# Reshaping a nanobody against CbpM

Our target was the chaperone modulatory protein CbpM from Gammaproteobacteria: MTEHYFKLSLTDICVAVRLPEAVFVELVQHDIVRPLGAEPAQWVFDTSMLAIAQRAARLHRDLELDWAAVAIVEKLIEQREQLQSENQLLRQQLDRFLDESRNF

Our starting binder was this nanobody: QVQLQESGGGLVQAGGSLRLSCAASGSIFKILIMGWYRQAPGKEREFVAGIINNDYRNYADSVKGRFTISRDNDTVYLQMNSLKPEDTAVYYCAAAVQRSPYGDRVNEYWGQGTQVTVSS

Here is the predicted structure of the unmutated complex.
């Protein structure tokens, strides 16, 4: 698993995506981003959440989707990416198997 | 495919100054964050300074007022003034990089480090 070295406070990530803290709290409430920590003052974000928040803000602003709809879209994107990663791994394993059987 | 190369480290007397540089190269669409970490012998790596989107700067309390981070394109700088022996460490450049405008992937990269030694 990739380790994330940059640790961002709520203020840091709000600056990065240029969103008010109140709007960013909605991103967390709708499970669009999932920081560590129990309360906003303790939240710790990583850089993957920065990219997700930037996209979520674009979807909300540009497509006029409410946050509930944005959350559905973000979930579907996450699921598609997981399936693509699994497909790539399985194809790589199959290719190695076929190459090995040809060498026998 | 993204490389970070530090330079500017060395030996300096207490009270002196050094300027570290770090250039990023490779397959880069956008660098979202650049920053500096340091690790003294026997200690954990610690945050020194970071810059988000070329304009938001954050510093560890131990270096505020003495160190200044700045960025020009894909190169980050750390101006270190009023250096103290406790600043002695290997300084690592780090960057959070978006390699494509498509998707949400941001990868983090490290340089190999540059030694800074502050003598009494």
């Amino acid at each position: 698993m990739t380790e994330h070295y940059f640790k961002l406070s709520l203020t840091d990530i709000c600056v990065a995506v240029r969103l008010p803290e109140a709007v960013f709290v909605e991103l967390v409430q709708h499970d669009i981003v999932r920081p560590l920590g129990a309360e906003p003052a303790q939240w710790v974000f990583d850089t993957s959440m920065l990219a997700i928040a930037q996209r979520a803000a674009r979807l909300h602003r540009d497509l006029e989707l409410d946050w509930a709809a944005v959350a559905i879209v973000e979930k579907l994107i996450e699921q598609r990416e997981q399936l693509q990663s699994e497909n790539q791994l399985l194809r790589q394993q199959l290719d190695r198997f076929l190459d090995e059987s040809r060498n026998f | 495919q993204v490389q970070l190369q530090e330079s500017g480290g060395g030996l300096v007397q207490a009270g002196g100054s050094l300027r570290l540089s770090c250039a990023a190269s490779g397959s880069i669409f956008k660098i979202l964050i650049m920053g500096w970490y340091r690790q003294a012998p026997g200690k954990e790596r610690e945050f020194v300074a970071g810059i988000i989107n070329n304009d938001y700067r954050n510093y560890a309390d131990s270096v505020k007022g003495r160190f200044t981070i700045s960025r020009d394109n894909d190169t980050v700088y750390l101006q270190m003034n009023s250096l103290k022996p406790e600043d002695t460490a290997v300084y690592y450049c780090a960057a959070a990089v978006q390699r494509s405008p498509y998707g949400d992937r941001v990868n983090e990269y490290w340089g190999q480090g540059t030694q800074v030694t502050v003598s009494s």

The site joined the target's N-terminal loop, around Y5 and F6, to helical surfaces around D12 to A16 and T47 to R55. Numbering runs sequentially along each chain, with no antibody scheme. All structures and binding effects here were computed and would need experiments to confirm them. Each variant was built on the incumbent, the best design so far, and compared with it.

## 1. Positions 32, 94 and 95

For the L32->P + A94->D + A95->T variant, predicted binding strength shrank sharply. No reliable pose emerged. L32 had rested on the target's L50 and A94 on its F6, which A95 only grazed. A charge beside that aromatic ring was plausibly costly, though proline could also have distorted CDR1.

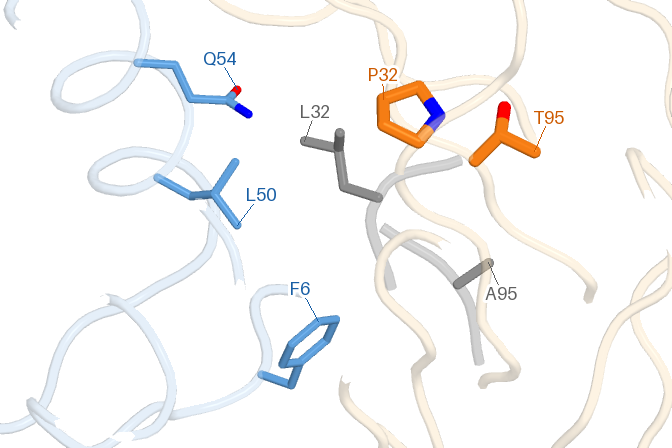
L32->P and A95->T near the target's F6, L50 and Q54, with old side chains gray, new ones orange and target residues blue. Dashes in these pictures mark polar contacts in a single prediction; the text counts only contacts that most of the models share.

## 2. Position 55

According to the structural model, D55->E left binding essentially unaffected. The longer acid kept the salt bridge to the target's R18. Nearby, the binder gained contacts with V15 but lost those with D12, perhaps an even trade. The incumbent stayed.

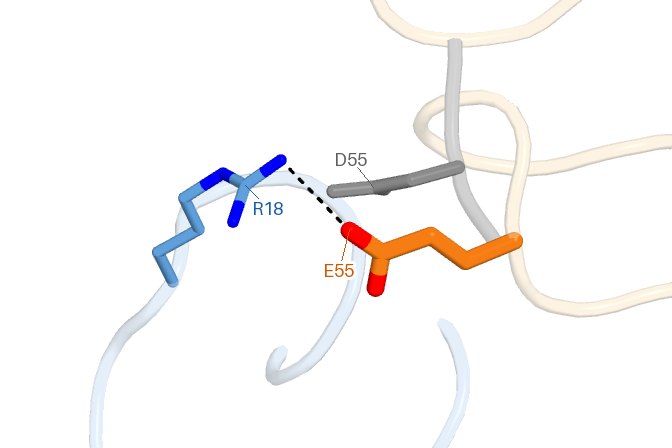
D55->E beside the target's R18.

## 3. Positions 52, 102 and 108

I52->Y + Y102->L + E108->R likely made a far looser binder than the incumbent. The model found no convincing placement. I52 had sat against the target's D12 and A16, while Y102 merely brushed R80. E108 had hydrogen-bonded to the target's T47 and the backbone of Y5 and F6, so reversing its charge was one suspect.

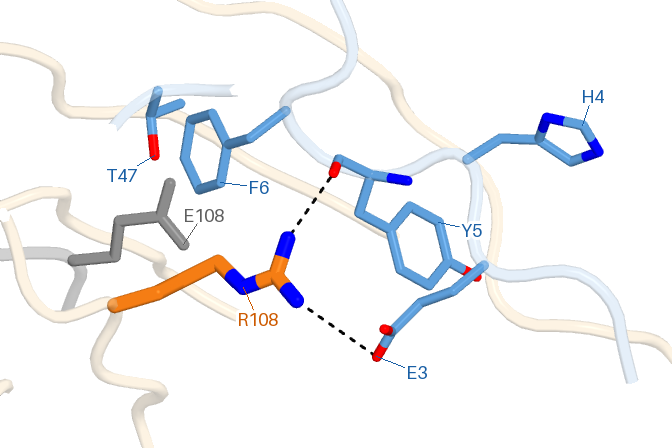
E108->R near the target's H4, Y5, F6 and T47.

## 4. Positions 33, 55 and 58

For the I33->T + D55->V + N58->T variant, predicted binding weakened. The pose became uncertain. Threonine offered less hydrophobic surface to the target's F6 and L8, and valine could not pair with its R18; N58 had hardly reached D12. The effects could not be separated.

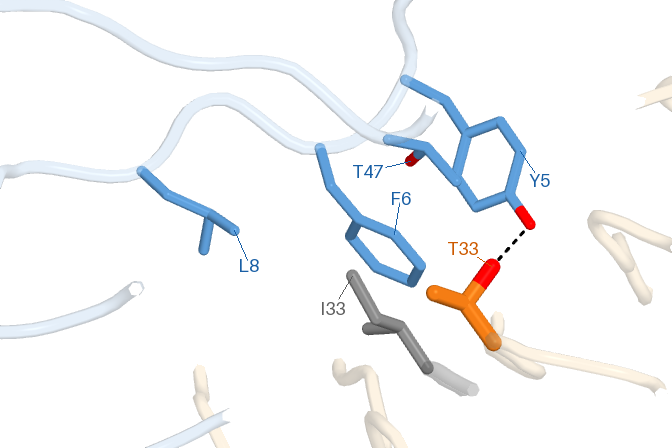
I33->T near the target's Y5, F6, L8 and T47.

## 5. Positions 56, 106 and 108

According to the model, Y56->H + V106->Q + E108->A greatly decreased binding. No dependable complex formed. Y56 had touched the target's V15 and hydrogen-bonded to D12, and V106 had leaned on T47. Alanine could not supply E108's side-chain hydrogen bonds, one possible cause.

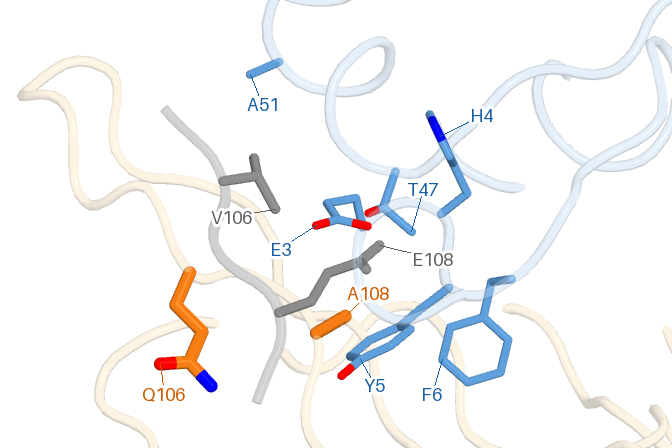
E108->A and V106->Q near the target's Y5, F6, T47 and A51.

## 6. Positions 52, 53 and 56

I52->K + N53->K + Y56->S was expected to give a much looser binder. Its placement was unresolved. These CDR2 residues had covered the target's D12, V15 and A16, with N53 bonding to the A16 backbone. Long charged side chains and a small serine probably suited this partly hydrophobic patch poorly.

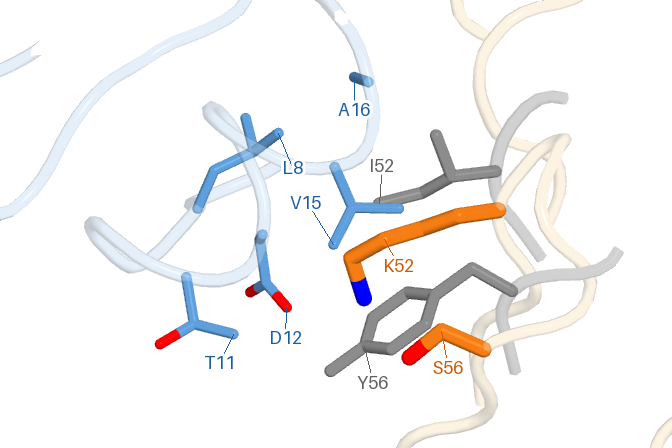
I52->K and Y56->S near the target's D12, V15 and A16.

## 7. Position 33

For the I33->F variant, computed binding strength fell steeply. This replacement alone left no trustworthy pose. Isoleucine had nestled against the target's F6 and L8, and phenylalanine is hydrophobic too, so shape seemed to matter as well as greasiness.

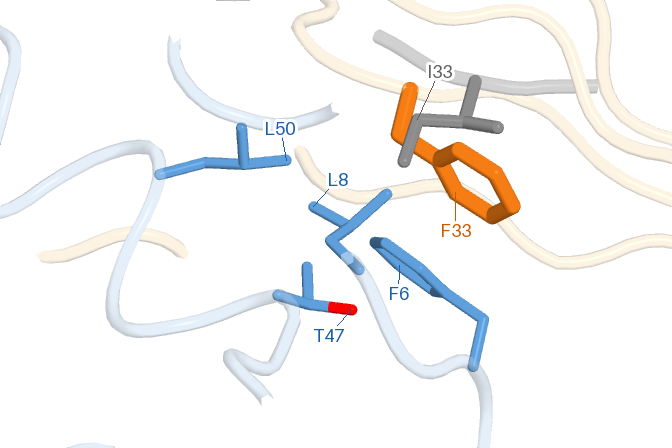
I33->F near the target's F6, L8, T47 and L50.

## 8. Positions 33, 103 and 104

According to the model, I33->T + G103->I + D104->N greatly reduced binding. The binder could not be placed reliably. Besides trimming I33 again, this removed the charge that paired D104 with the target's R55. G103 had made no lasting contact, but its flexibility may have mattered.

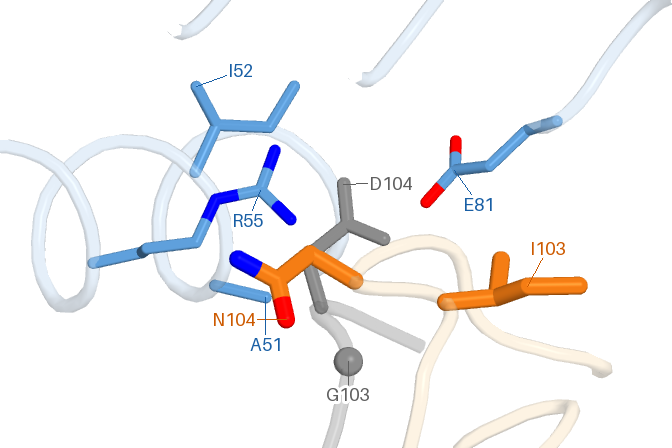
D104->N and G103->I near the target's A51, I52, R55 and E81.

## 9. Position 52

I52->R was predicted to make a far looser binder. No credible pose remained. Although the target's acidic D12 lay close by, isoleucine had also pressed against its A16, and that space apparently favored something compact and nonpolar.

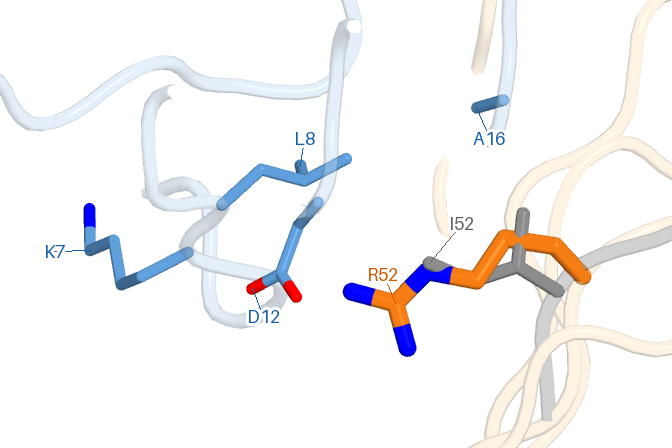
I52->R near the target's L8, D12 and A16.

## 10. Position 106

For the V106->I variant, predicted binding strength grew. Valine had touched the target's T47; isoleucine, one carbon larger, met L50 and A51, plausibly a better hydrophobic fit. The pose shifted, bringing the binder's I52 and N53 onto V15. D55 lost its salt bridge to the target's R18, and Y56 its hydrogen bond to D12, so neither seemed essential. This became the incumbent.

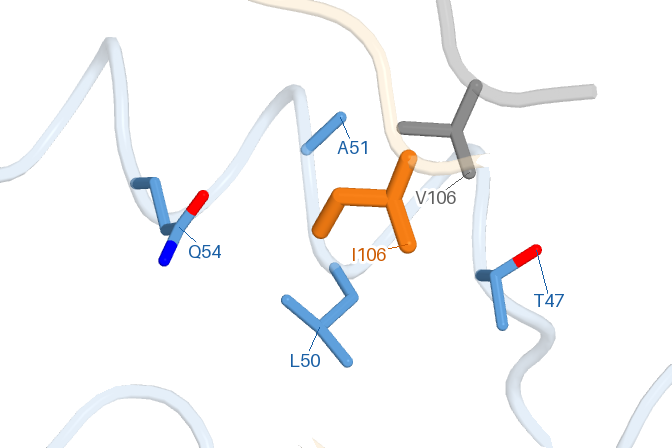
V106->I near the target's T47, L50, A51 and Q54.

## 11. Positions 30, 32 and 103

According to the model, K30->R + L32->Y + G103->N increased binding. R30 hydrogen-bonded to the target's A16 backbone, though it still sat near the like-charged R18. Y32 kept leucine's contact with L50 and also reached Q54, adding a hydrogen bond. N103 made no persistent contact, but neighboring D104 now lay against the target's R55 and paired with R58. No single replacement could be credited, and all were carried forward.

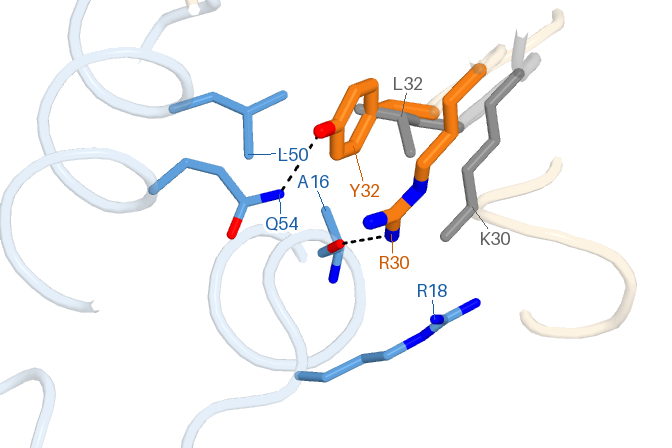
L32->Y and K30->R near the target's A16, R18, L50 and Q54.

## 12. Positions 52, 56 and 57

I52->V + Y56->H + R57->T likely made a tighter binder than the incumbent. Valine let go of the target's D12 but kept V15 and A16. Where tyrosine had lain on T11 and V15, histidine touched D12 and V15 and hydrogen-bonded to D12. Position 57 stayed clear of the target. The smaller side chains may have seated CDR2 better, and Y56->H now looked a less likely culprit in variant 5. This became the incumbent.

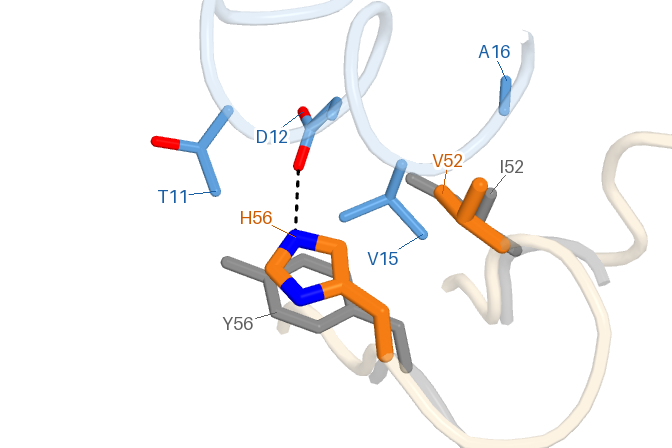
I52->V and Y56->H near the target's T11, D12, V15 and A16.

## 13. Positions 52, 104 and 108

For the V52->W + D104->N + E108->I variant, predicted binding dropped heavily. The model settled on no firm pose. Tryptophan may have crowded the target's V15 and A16, while the other replacements removed the acids facing its R58 and N-terminal loop.

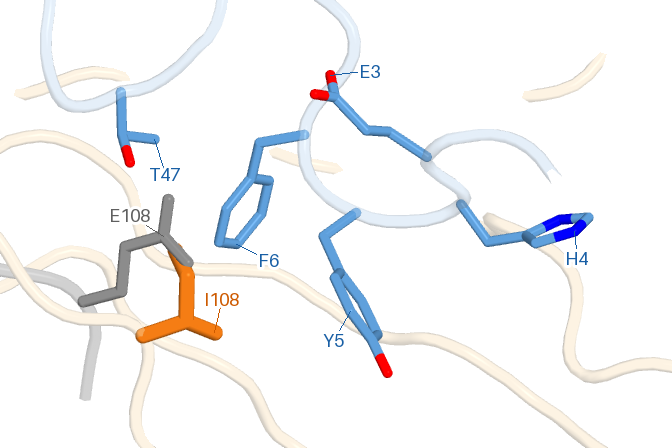
E108->I near the target's H4, Y5, F6 and T47.

## 14. Positions 53, 56 and 104

According to the model, N53->F + H56->F + D104->W greatly decreased binding. A pose survived, with F53 on the target's A16, F56 on T11 and V15, and W104 on Q54, R55 and R58. But the hydrogen bonds to the V15 backbone and from position 56 to D12 vanished, as did the R58 salt bridge. The binder's R30 and Y37 lost contacts too. Aromatic packing apparently could not repay those losses.

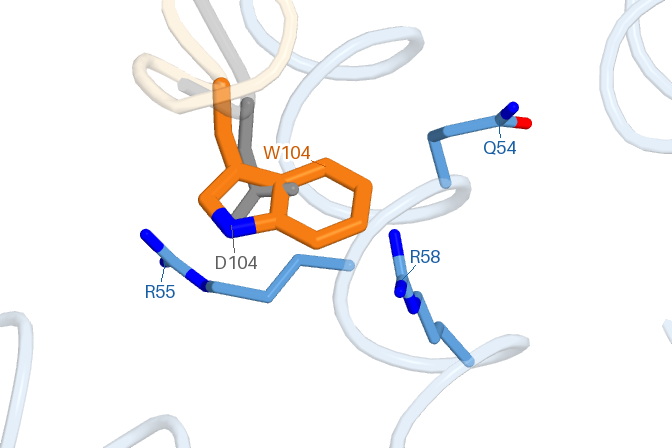
D104->W near the target's Q54, R55 and R58.

## 15. Positions 52, 106 and 108

V52->Y + I106->L + E108->M was expected to leave a far looser binder. Its position was uncertain. Again position 52 gained bulk and position 108 lost its acid, so we could not tell how leucine itself suited the target's L50 and A51.

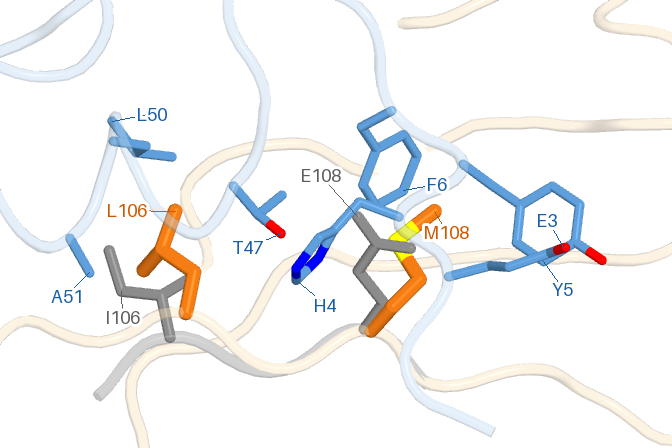
E108->M and I106->L, with the variant laid onto the earlier design's pose, near the target's F6, T47, L50 and A51.

## 16. Positions 33, 58 and 96

For the I33->K + N58->I + A96->L variant, computed binding strength shrank markedly. K33 still touched the target's F6 and L8 and added a hydrogen bond to the K7 backbone, while L96 reached beyond F6 to T47. However, I58 lost asparagine's hydrogen bond to D12, and E108 lost its own to the F6 backbone. Crowding around F6 may have outweighed the new contacts.

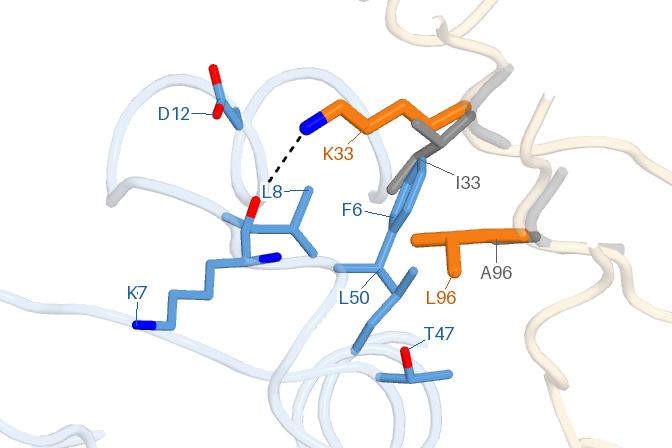
I33->K and A96->L near the target's F6, K7, L8 and T47.

## 17. Position 108

According to the model, E108->L greatly weakened binding. No reliable pose was left. Leucine might pack against the target's H4 and F6, but its side chain could not hydrogen-bond to T47 or the loop backbone. This isolated replacement suggested that losing E108 could have sufficed to sink the earlier variants that changed it.

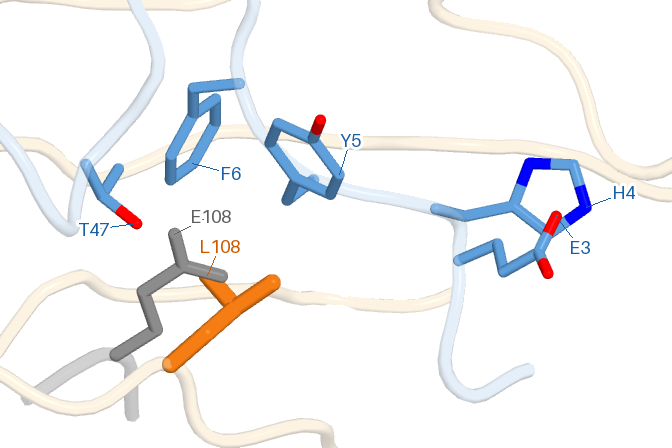
E108->L near the target's H4, Y5, F6 and T47.

## What the predictions favored

The best design was variant 12, carrying K30->R + L32->Y + I52->V + Y56->H + R57->T + G103->N + V106->I. It had a confidently modelled interface and was predicted to bind far better than the start.

Its sequence was: QVQLQESGGGLVQAGGSLRLSCAASGSIFRIYIMGWYRQAPGKEREFVAGIVNNDHTNYADSVKGRFTISRDNDTVYLQMNSLKPEDTAVYYCAAAVQRSPYNDRINEYWGQGTQVTVSS

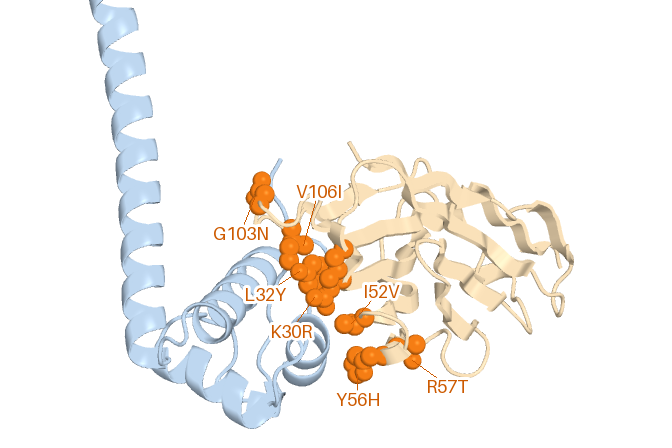
The final complex, with the target pale blue, the binder pale orange and side chains that differ from the start as orange spheres.

At the target's N-terminal loop, the predictions favored glutamate at binder position 108, bonding to the backbone and T47, and isoleucine at 33, against F6 and L8. The binder's small A94 and A96 and aromatic Y37 and W110 completed the packing around Y5 and F6.

Along the target's D12 to A16 stretch, they favored a compact, branched hydrophobe at 52, with hydrogen-bonding partners around it: R30 and N53 for the backbone, H56 and N58 for D12. On the other helical surface, they favored isoleucine at 106 on L50 and A51, tyrosine at 32 across L50 and Q54, and an acid at 104 facing R55 and R58. Most of these preferences came from combined replacements, so they were less certain than those at 33, 106 and 108.

The predictions argued against replacing E108, putting bulk or positive charge at 52, crowding the target's F6, and trading well-placed polar contacts for aromatic surface.